The starting design is a 91-residue helical minibinder modelled against an Hpt domain-containing protein from Roseibium. The target sequence may represent one domain of that protein.

Target sequence: MSLSKLDVLIAHHCETLKEMMNELTKLYRQGSSSGLPDAHTMGVLHKIKGSSGTIGFMNVNAAAASLEALLQASAANGWERDAYRCEIEKHLMSLENLVREIRPEQSSLFGRKI

Starting design: MSRIAEKINALIKKVEREIEENGEESPEVEALKYFLDDLRFIMELIANLPDDEESYEIFKILLRHIVKQIGNVDAAKKLAEELEKIIEEVE

Structure prediction before any mutation:
């Protein structure tokens, strides 16, 4: 069975997500531990969230959305709280693990007949 | 394909103008900026596909996923409805 053009696109996006995840991790480590990460860092997180959802990687989309919501809530409640920092790092690591292990077959669109 | 791509580009320009006219940082403007980023992503992705029926169907599938993700934010919801109309009109 040959891969459709959609399946090839999905496979290519796995590699793009890995690149974006590496960038997100790098930007997060370089940023201040207080407050919301800067707009560029949040922009990379949104691109992971949006593109993964568009291409059918719904677990990655959900994990990115959870991290985004947590970062926004932490900023609203004062980032310096230790519990939020620990929880943010847990969410970041969870997202990173999902992207590291990503396979095209995990997409809800993979193998779809068109 | 060029017809739907032209309509999506027109929508992108409309969203860009709406962001500029609001001028102010708010949850609504952020939702518009994120919607804009999603549209730009799909246009870049499709730009590398040949102009055939399979690529056209892929484009429609991906656009429907964007609509599905936008959810309940009022500003983005109206624009997602415009996007859905564009998809249906080309069918």
């Amino acid at each position: 069975m040959s891969l459709s053009k959609l399946d090839v696109l999905i496979a290519h996006h796995c590699e793009t997500l890995k690149e974006m995840m590496n960038e997100l991790t790098k930007l997060y480590r370089q940023g201040s531990s207080s407050g919301l990460p800067d707009a560029h860092t949040m922009g990379v997180l949104h691109k992971i969230k949006g593109s993964s959802g568009t291409i059918g990687f719904m677990n990655v989309n959900a994990a990115a959305a959870s991290l985004e919501a947590l970062l926004q809530a932490s900023a609203a409640n004062g980032w310096e709280r230790d519990a939020y920092r620990c929880e943010i790092e847990k969410h970041l690591m969870s997202l990173e693990n999902l992207v590291r292990e990503i396979r095209p077959e995990q997409s809800s669109l993979f193998g779809r007949k068109i | 394909m060029s017809r739907i791509a032209e309509k999506i580009n027109a929508l992108i320009k409309k969203v860009e103008r709406e962001i500029e006219e609001n001028g102010e940082e708010s949850p609504e403007v952020e939702a518009l900026k994120y919607f804009l980023d999603d549209l730009r992503f799909i246009m870049e992705l499709i730009a590398n596909l040949p102009d055939d029926e399979e690529s056209y169907e892929i484009f429609k599938i991906l656009l429907r996923h964007i609509v599905k993700q936008i959810g309940n934010v009022d500003a983005a919801k109206k624009l997602a409805e415009e996007l859905e109309k564009i998809i249906e009109e080309v069918e």

The binder presents its second and third helices and the loop between them. On helix 2, Y34 lies against target H46, and F41 against target H13, S51 and T54. In the loop, L49 meets target L9 and D52 forms a salt bridge with target K5. Helix 3 runs from E54 and I58, beside target K5, past E57 and I61, at the target's C-terminal tail, to H65, I66 and Q69, around target G53 and T54.

All structures and outcomes are computed rather than measured, with each effect taken from a comparison of modelled interfaces. The baseline is the best design so far, and a trial's substitutions are carried forward only where stated.

## Trial 1: Y34F and F41Y

With Y34F and F41Y together, predicted binding is essentially unchanged. Both substitutions keep an aromatic ring on binder helix 2. F34 meets target H46 as the tyrosine did. Y41 retains target H13 and S51 and adds a hydrogen bond to H13, but loses T54. The gain and loss may offset each other.

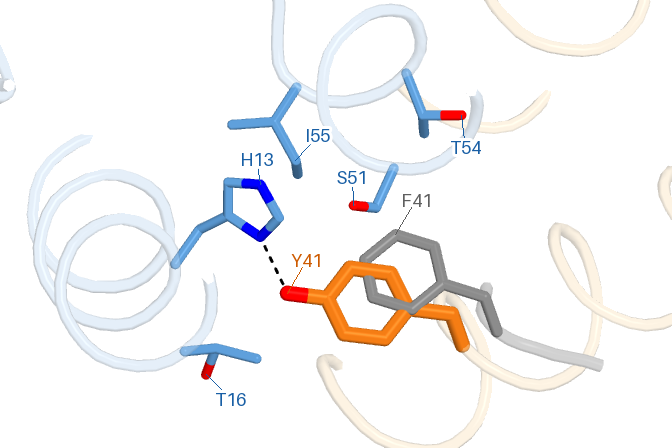
F41Y is shown with target H13, S51 and T54, with the old side chain gray, the new one orange and target residues blue. In every panel, a dashed line is a polar contact in that particular model; the description keeps to bonds found in a majority of the models.

## Trial 2: L45F and I58E

Combining L45F and I58E greatly reduces predicted binding, and the binder can no longer be placed reliably. Binder L45 only grazes target L9 and I55 in the baseline, whereas I58 rests against target K5 and L6. A carboxylate may be poorly suited to that largely nonpolar contact, although the pair does not separate the two effects.

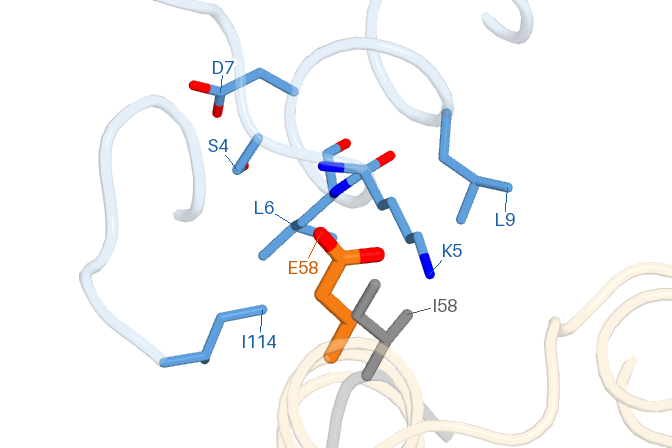
I58E is shown near target K5, L6 and L9, with the variant laid onto the earlier design's pose.

## Trial 3: F41S

F41S alone reduces predicted binding and leaves the binder's placement uncertain. In the baseline, the phenyl ring on helix 2 spans target H13, S51 and T54. Serine is much too short to cover the same surface, which suggests that this site needs a bulky side chain.

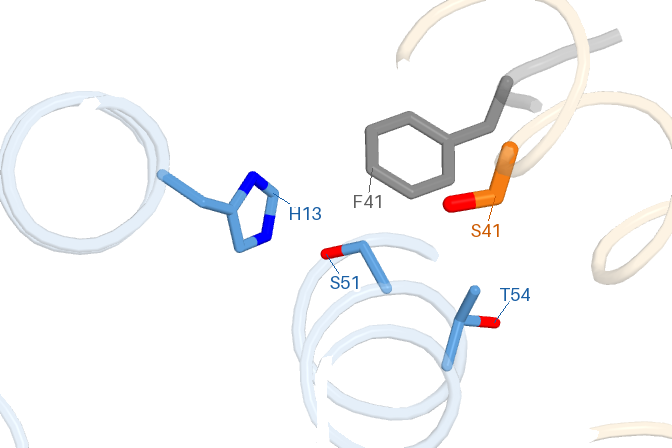
F41S is shown with target H13, S51 and T54.

## Trial 4: Y34R and E54I

Predicted binding is sharply reduced by Y34R with E54I, and no dependable complex emerges. Binder Y34 gives up the ring that meets target H46. Binder E54, which contacts target K5 and I114 and hydrogen bonds to the K5 backbone, becomes a side chain unable to form that bond. Either change could be responsible.

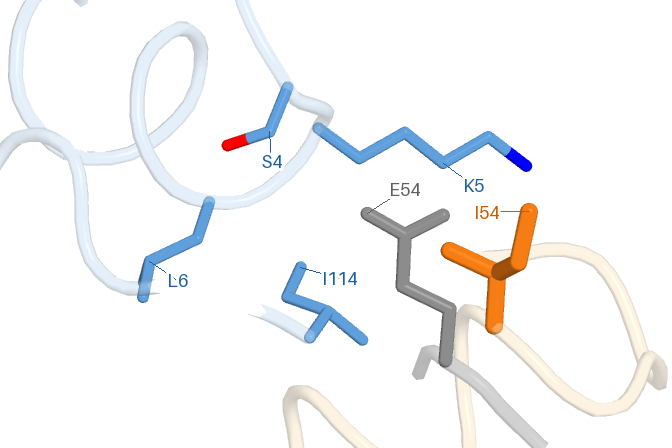
E54I is shown with target S4, K5, L6 and I114.

## Trial 5: L45F and E57K

The pair L45F and E57K gives reduced predicted binding. Binder F45 makes fuller contact with target L9 and I55 than leucine did, and K57 still meets target I114. Binder D37 and S55 gain hydrogen bonds to target H46 and K5, respectively, and F41 reaches target I55. These gains do not explain the decline, though a lysine near the target's basic tail may be unfavorable. Since F45 permits a defined complex here, I58E is the likelier source of the disruption in trial 2.

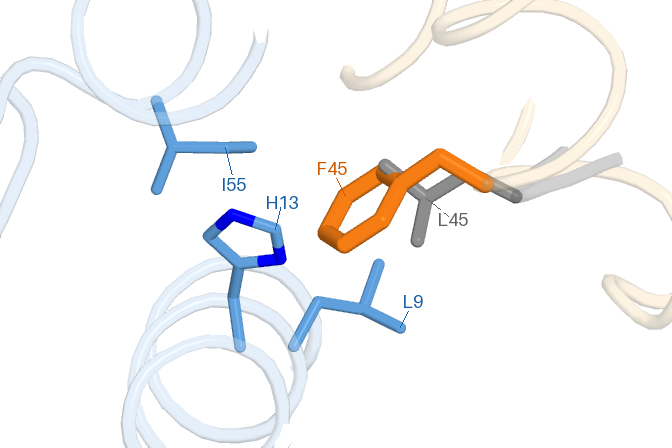
L45F is shown with target L9, H13 and I55.

## Trial 6: E54R

On its own, E54R greatly reduces predicted binding, and the binder has no reliable position on the target. The substitution reverses the charge at the start of helix 3, where the glutamate hydrogen bonds to the backbone of target K5. Arginine probably forfeits that bond while bringing positive charge close to the lysine.

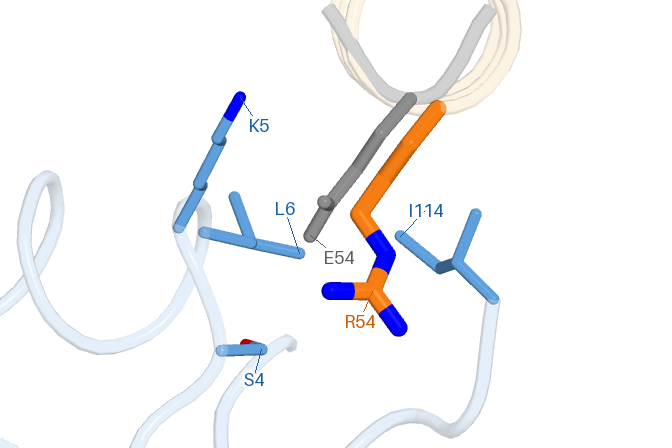
E54R is shown with target S4, K5, L6 and I114.

## Trial 7: Y34R and L62V

When Y34R accompanies L62V, predicted binding is strongly reduced and the complex is poorly defined. The aromatic contact with target H46 is removed again. Binder L62 lies at the fringe of target T54, I55 and L109, and a shorter, branched valine could loosen helix 3. Arginine might also be repelled by the target's nearby lysines, but neither substitution is isolated.

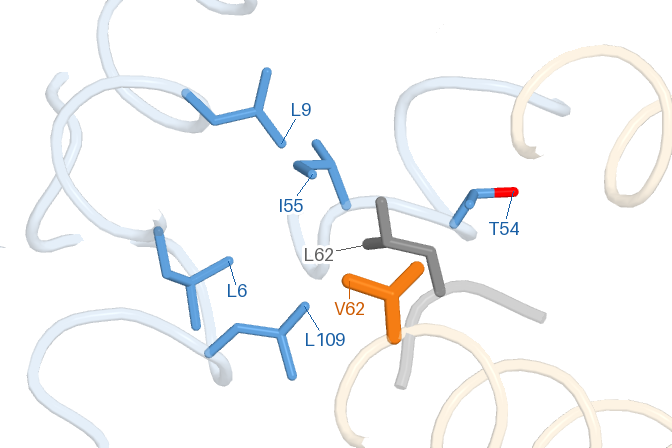
L62V is shown with target T54, I55 and L109.

## Trial 8: E30R and H65N

E30R and H65N together improve predicted binding. Binder position 30 has no persistent target contact as either residue. At position 65, histidine hydrogen bonds to the backbone of target G53 and T54 and touches L109, while asparagine keeps only its bond and contact with T54. Binder D38 gains a hydrogen bond to target H46. A compact amide may suit the exposed backbone, but the contacts do not settle which substitution helps. Both enter the baseline.

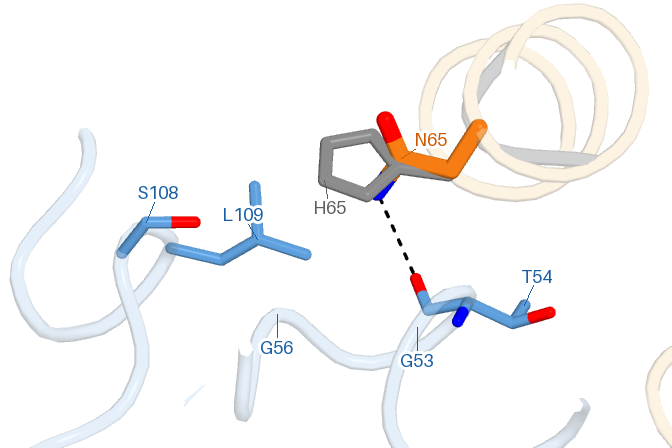
H65N is shown with target G53, T54 and L109.

## Trial 9: D52N and I61W

D52N with I61W leaves predicted binding greatly reduced, without a trustworthy model of the complex. Asparagine removes the charge behind the binder loop's salt bridge to target K5. Tryptophan puts a much larger group where binder I61 fits against target L109 and R112. Lost charge pairing, crowding or both could account for the result.

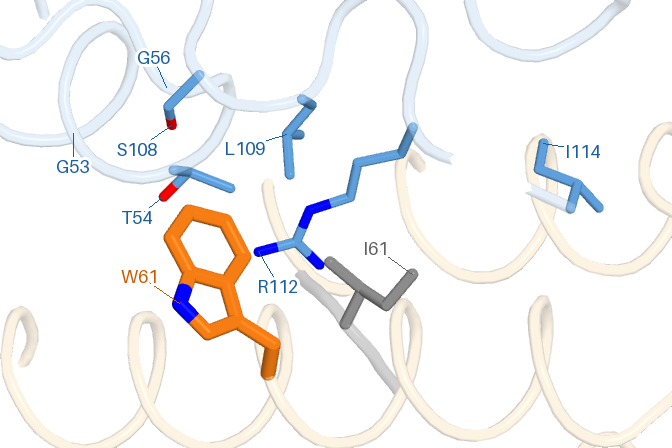
I61W is shown with target L109, R112 and I114.

## Trial 10: I58F

The single substitution I58F reduces predicted binding by a large margin. Isoleucine on helix 3 contacts target K5, L6 and I114, whereas phenylalanine keeps L6 and I114 and trades K5 for L109. Binder D52 and E54 both lose the salt bridges they make with K5 in this baseline. The larger ring appears to disturb the arrangement around that lysine, so hydrophobicity alone seems insufficient here.

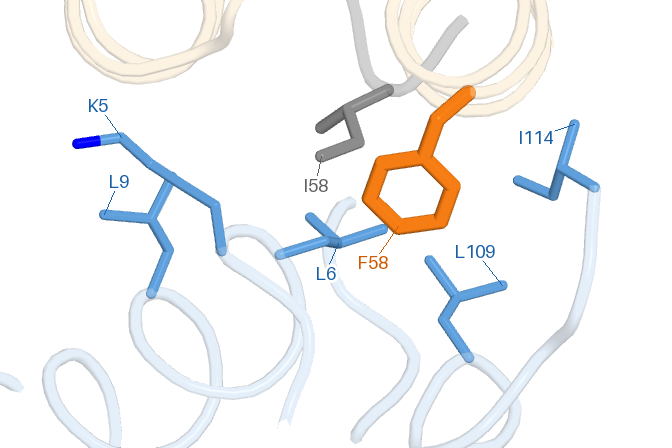
I58F is shown with target K5, L6, L109 and I114.

## Trial 11: E57I and L62V

For E57I combined with L62V, predicted binding is much reduced and the binding mode is unresolved. In the baseline, binder E57 lies against target I114 and L62 against target T54. Both replacements are beta-branched, which can weaken a helix, and one removes a negative charge near the target's basic tail. L62V also features in trial 7, but always with a partner, so its role remains uncertain.

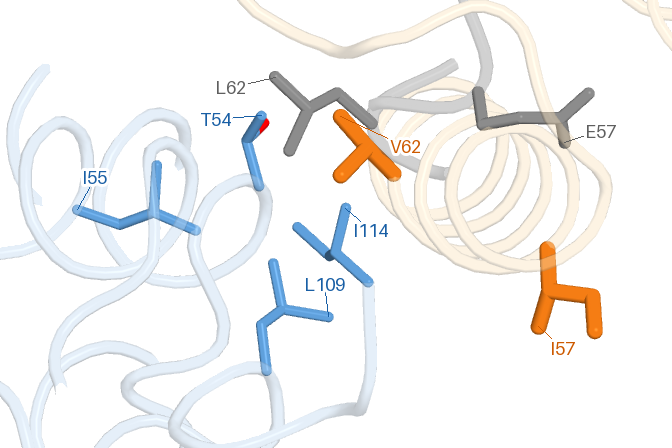
L62V and E57I are shown with target T54, I55, L109 and I114.

## Trial 12: D38Q and L45V

Predicted binding is improved by D38Q together with L45V. Binder position 38 exchanges a hydrogen bond to target H46 for contact with G50, and V45 no longer reaches target L9. Binder Y34 moves from target H46 to K49 and hydrogen bonds to target N61, while binder I61 gains target L6. Binder L49 loses target L9, and E54 loses its salt bridge to target K5. The benefit may come from a reseating of helix 2, and cannot be assigned to either substitution. Both are carried forward.

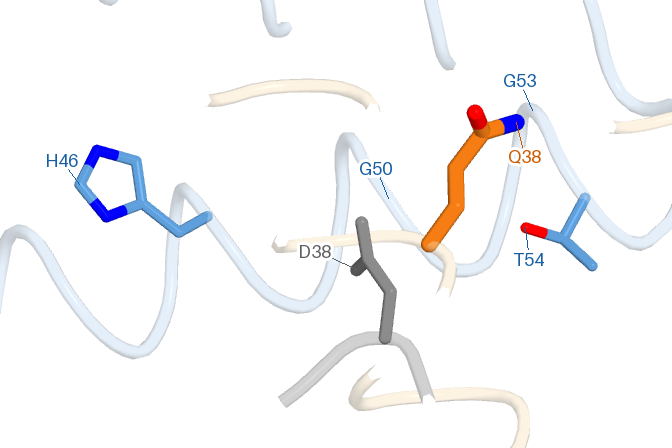
D38Q is shown with target H46, G50, G53 and T54.

## Trial 13: Y34S and D52M

Introducing Y34S and D52M reduces predicted binding. Binder S34 only brushes target K49 and loses the tyrosine's hydrogen bond to target N61. M52 cannot form the salt bridge with target K5, and binder E54 loses its bond to the K5 backbone. New contacts from binder Q38 and L62 to target T54 apparently do not make up for losses at both ends of the interface.

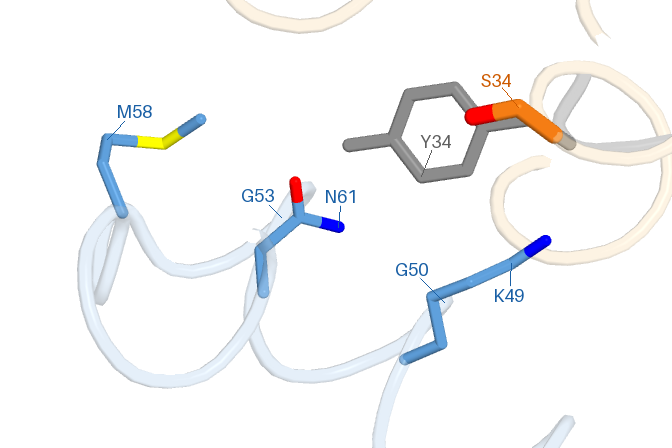
Y34S is shown with target K49, G50 and N61.

## Trial 14: F41L and D52R

With F41L and D52R, predicted binding is severely reduced. Binder F41 covers target H13, S51, T54 and I55, but leucine makes only slight contact with S51. R52 has no lasting target contact in place of the salt bridge. Binder Y34 also loses target K49 and N61. Binder E54 trades its backbone bond for a salt bridge to target K5, while Q38 and V45 gain target T54 and L9, respectively. The lost ring and the reversed charge may both contribute.

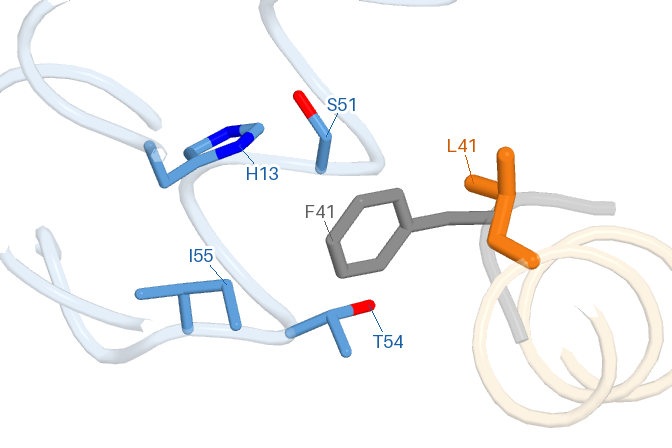
F41L is shown with target H13, S51, T54 and I55.

## Trial 15: E54W

E54W by itself greatly reduces predicted binding. Tryptophan still lies against target K5 and I114, but the glutamate's hydrogen bond to the K5 backbone is gone. Together with E54R, this suggests that the binder needs the carboxylate here, and that covering the same target residues is no substitute.

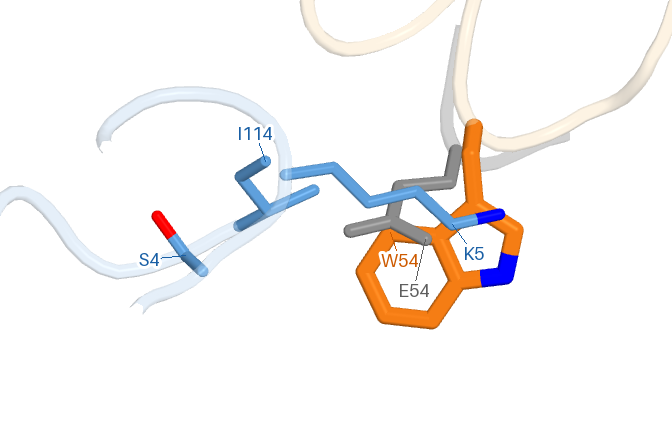
E54W is shown with target S4, K5 and I114.

## Trial 16: D52P and E54S

Predicted binding is far reduced when D52P is paired with E54S. Binder P52 loses the salt bridge to target K5. S54 still touches and hydrogen bonds to K5, but lacks the bond to its backbone and the contact with target I114. Binder D51 takes up a salt bridge with K5 and Q38 bonds to target T54, yet these seem not to replace the two acids. Proline may also constrain the loop.

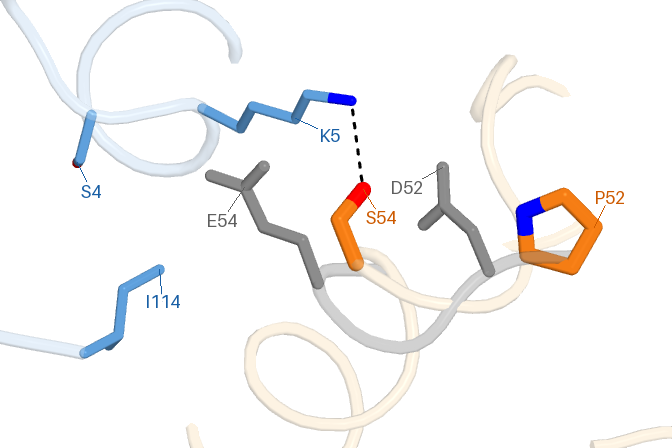
E54S and D52P are shown with target S4, K5 and I114.

## Trial 17: D37Y

D37Y alone improves predicted binding. The aspartate on helix 2 only skims target H46, K49 and G50, whereas tyrosine settles against H46 and K47. Its ring plausibly complements the histidine and the aliphatic part of the lysine, covering a residue that binder Y34 vacated in trial 12. Binder R30 also gains a hydrogen bond to target Q72. The substitution joins the baseline.

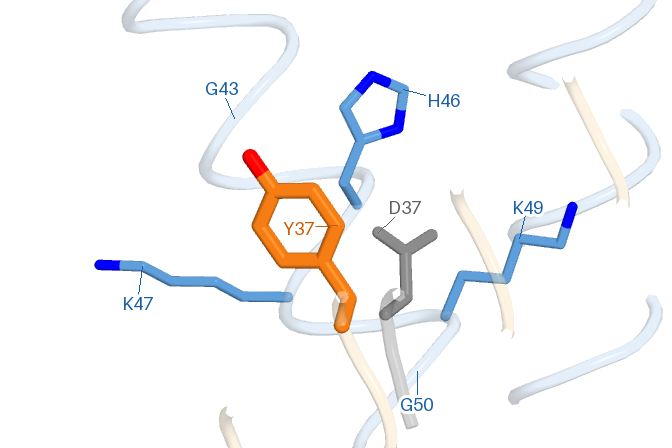
D37Y is shown with target H46, K47, K49 and G50.

## Trial 18: I61V

After I61V, predicted binding is effectively unchanged, and the baseline keeps isoleucine. Valine on helix 3 preserves the contacts with target L109 and R112 but no longer reaches L6. That additional contact therefore appears to contribute little.

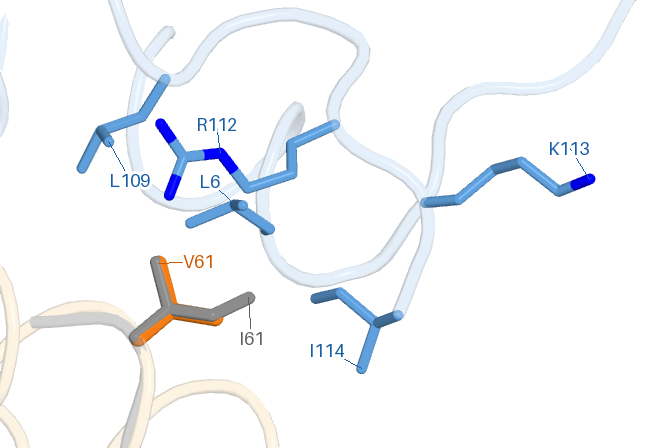
I61V is shown with target L6, L109 and R112.

## The resulting design

The best design is that of trial 17, which carries E30R, D37Y, D38Q, L45V and H65N. Its predicted binding is greatly improved over the start, and its interface is modelled with confidence.

Final design: MSRIAEKINALIKKVEREIEENGEESPEVRALKYFLYQLRFIMEVIANLPDDEESYEIFKILLRNIVKQIGNVDAAKKLAEELEKIIEEVE

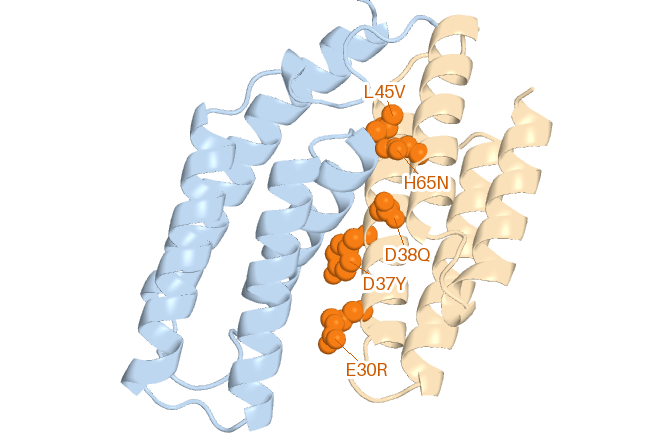
The whole final complex is shown with the target pale blue, the binder pale orange and the side chains that differ from the start as orange spheres.

The predictions favor aromatic side chains along binder helix 2: F41 over target H13, S51, T54 and I55, Y37 against target H46 and K47, and Y34 beside target K49 and N61. Single substitutions support the rings at 37 and 41, while the evidence at 34 comes only from pairs.

Around target K5, they favor acidic binder residues, most clearly E54 with its backbone hydrogen bond, and probably D52 with its salt bridge. Isoleucine suits binder position 58 beside target K5 and L6, and either isoleucine or valine serves at 61 against target L109 and R112. Binder N65 and Q69 offer amides to the backbone around target G53 and T54. R30, Q38, V45 and N65 are favored only as members of their pairs.

The predictions argue against shrinking binder position 41, replacing the glutamate at 54, or putting an aromatic ring at 58. With less certainty, they also discourage removing the charge at 52, adding charge at 58, bulk at 61 and valine at 62.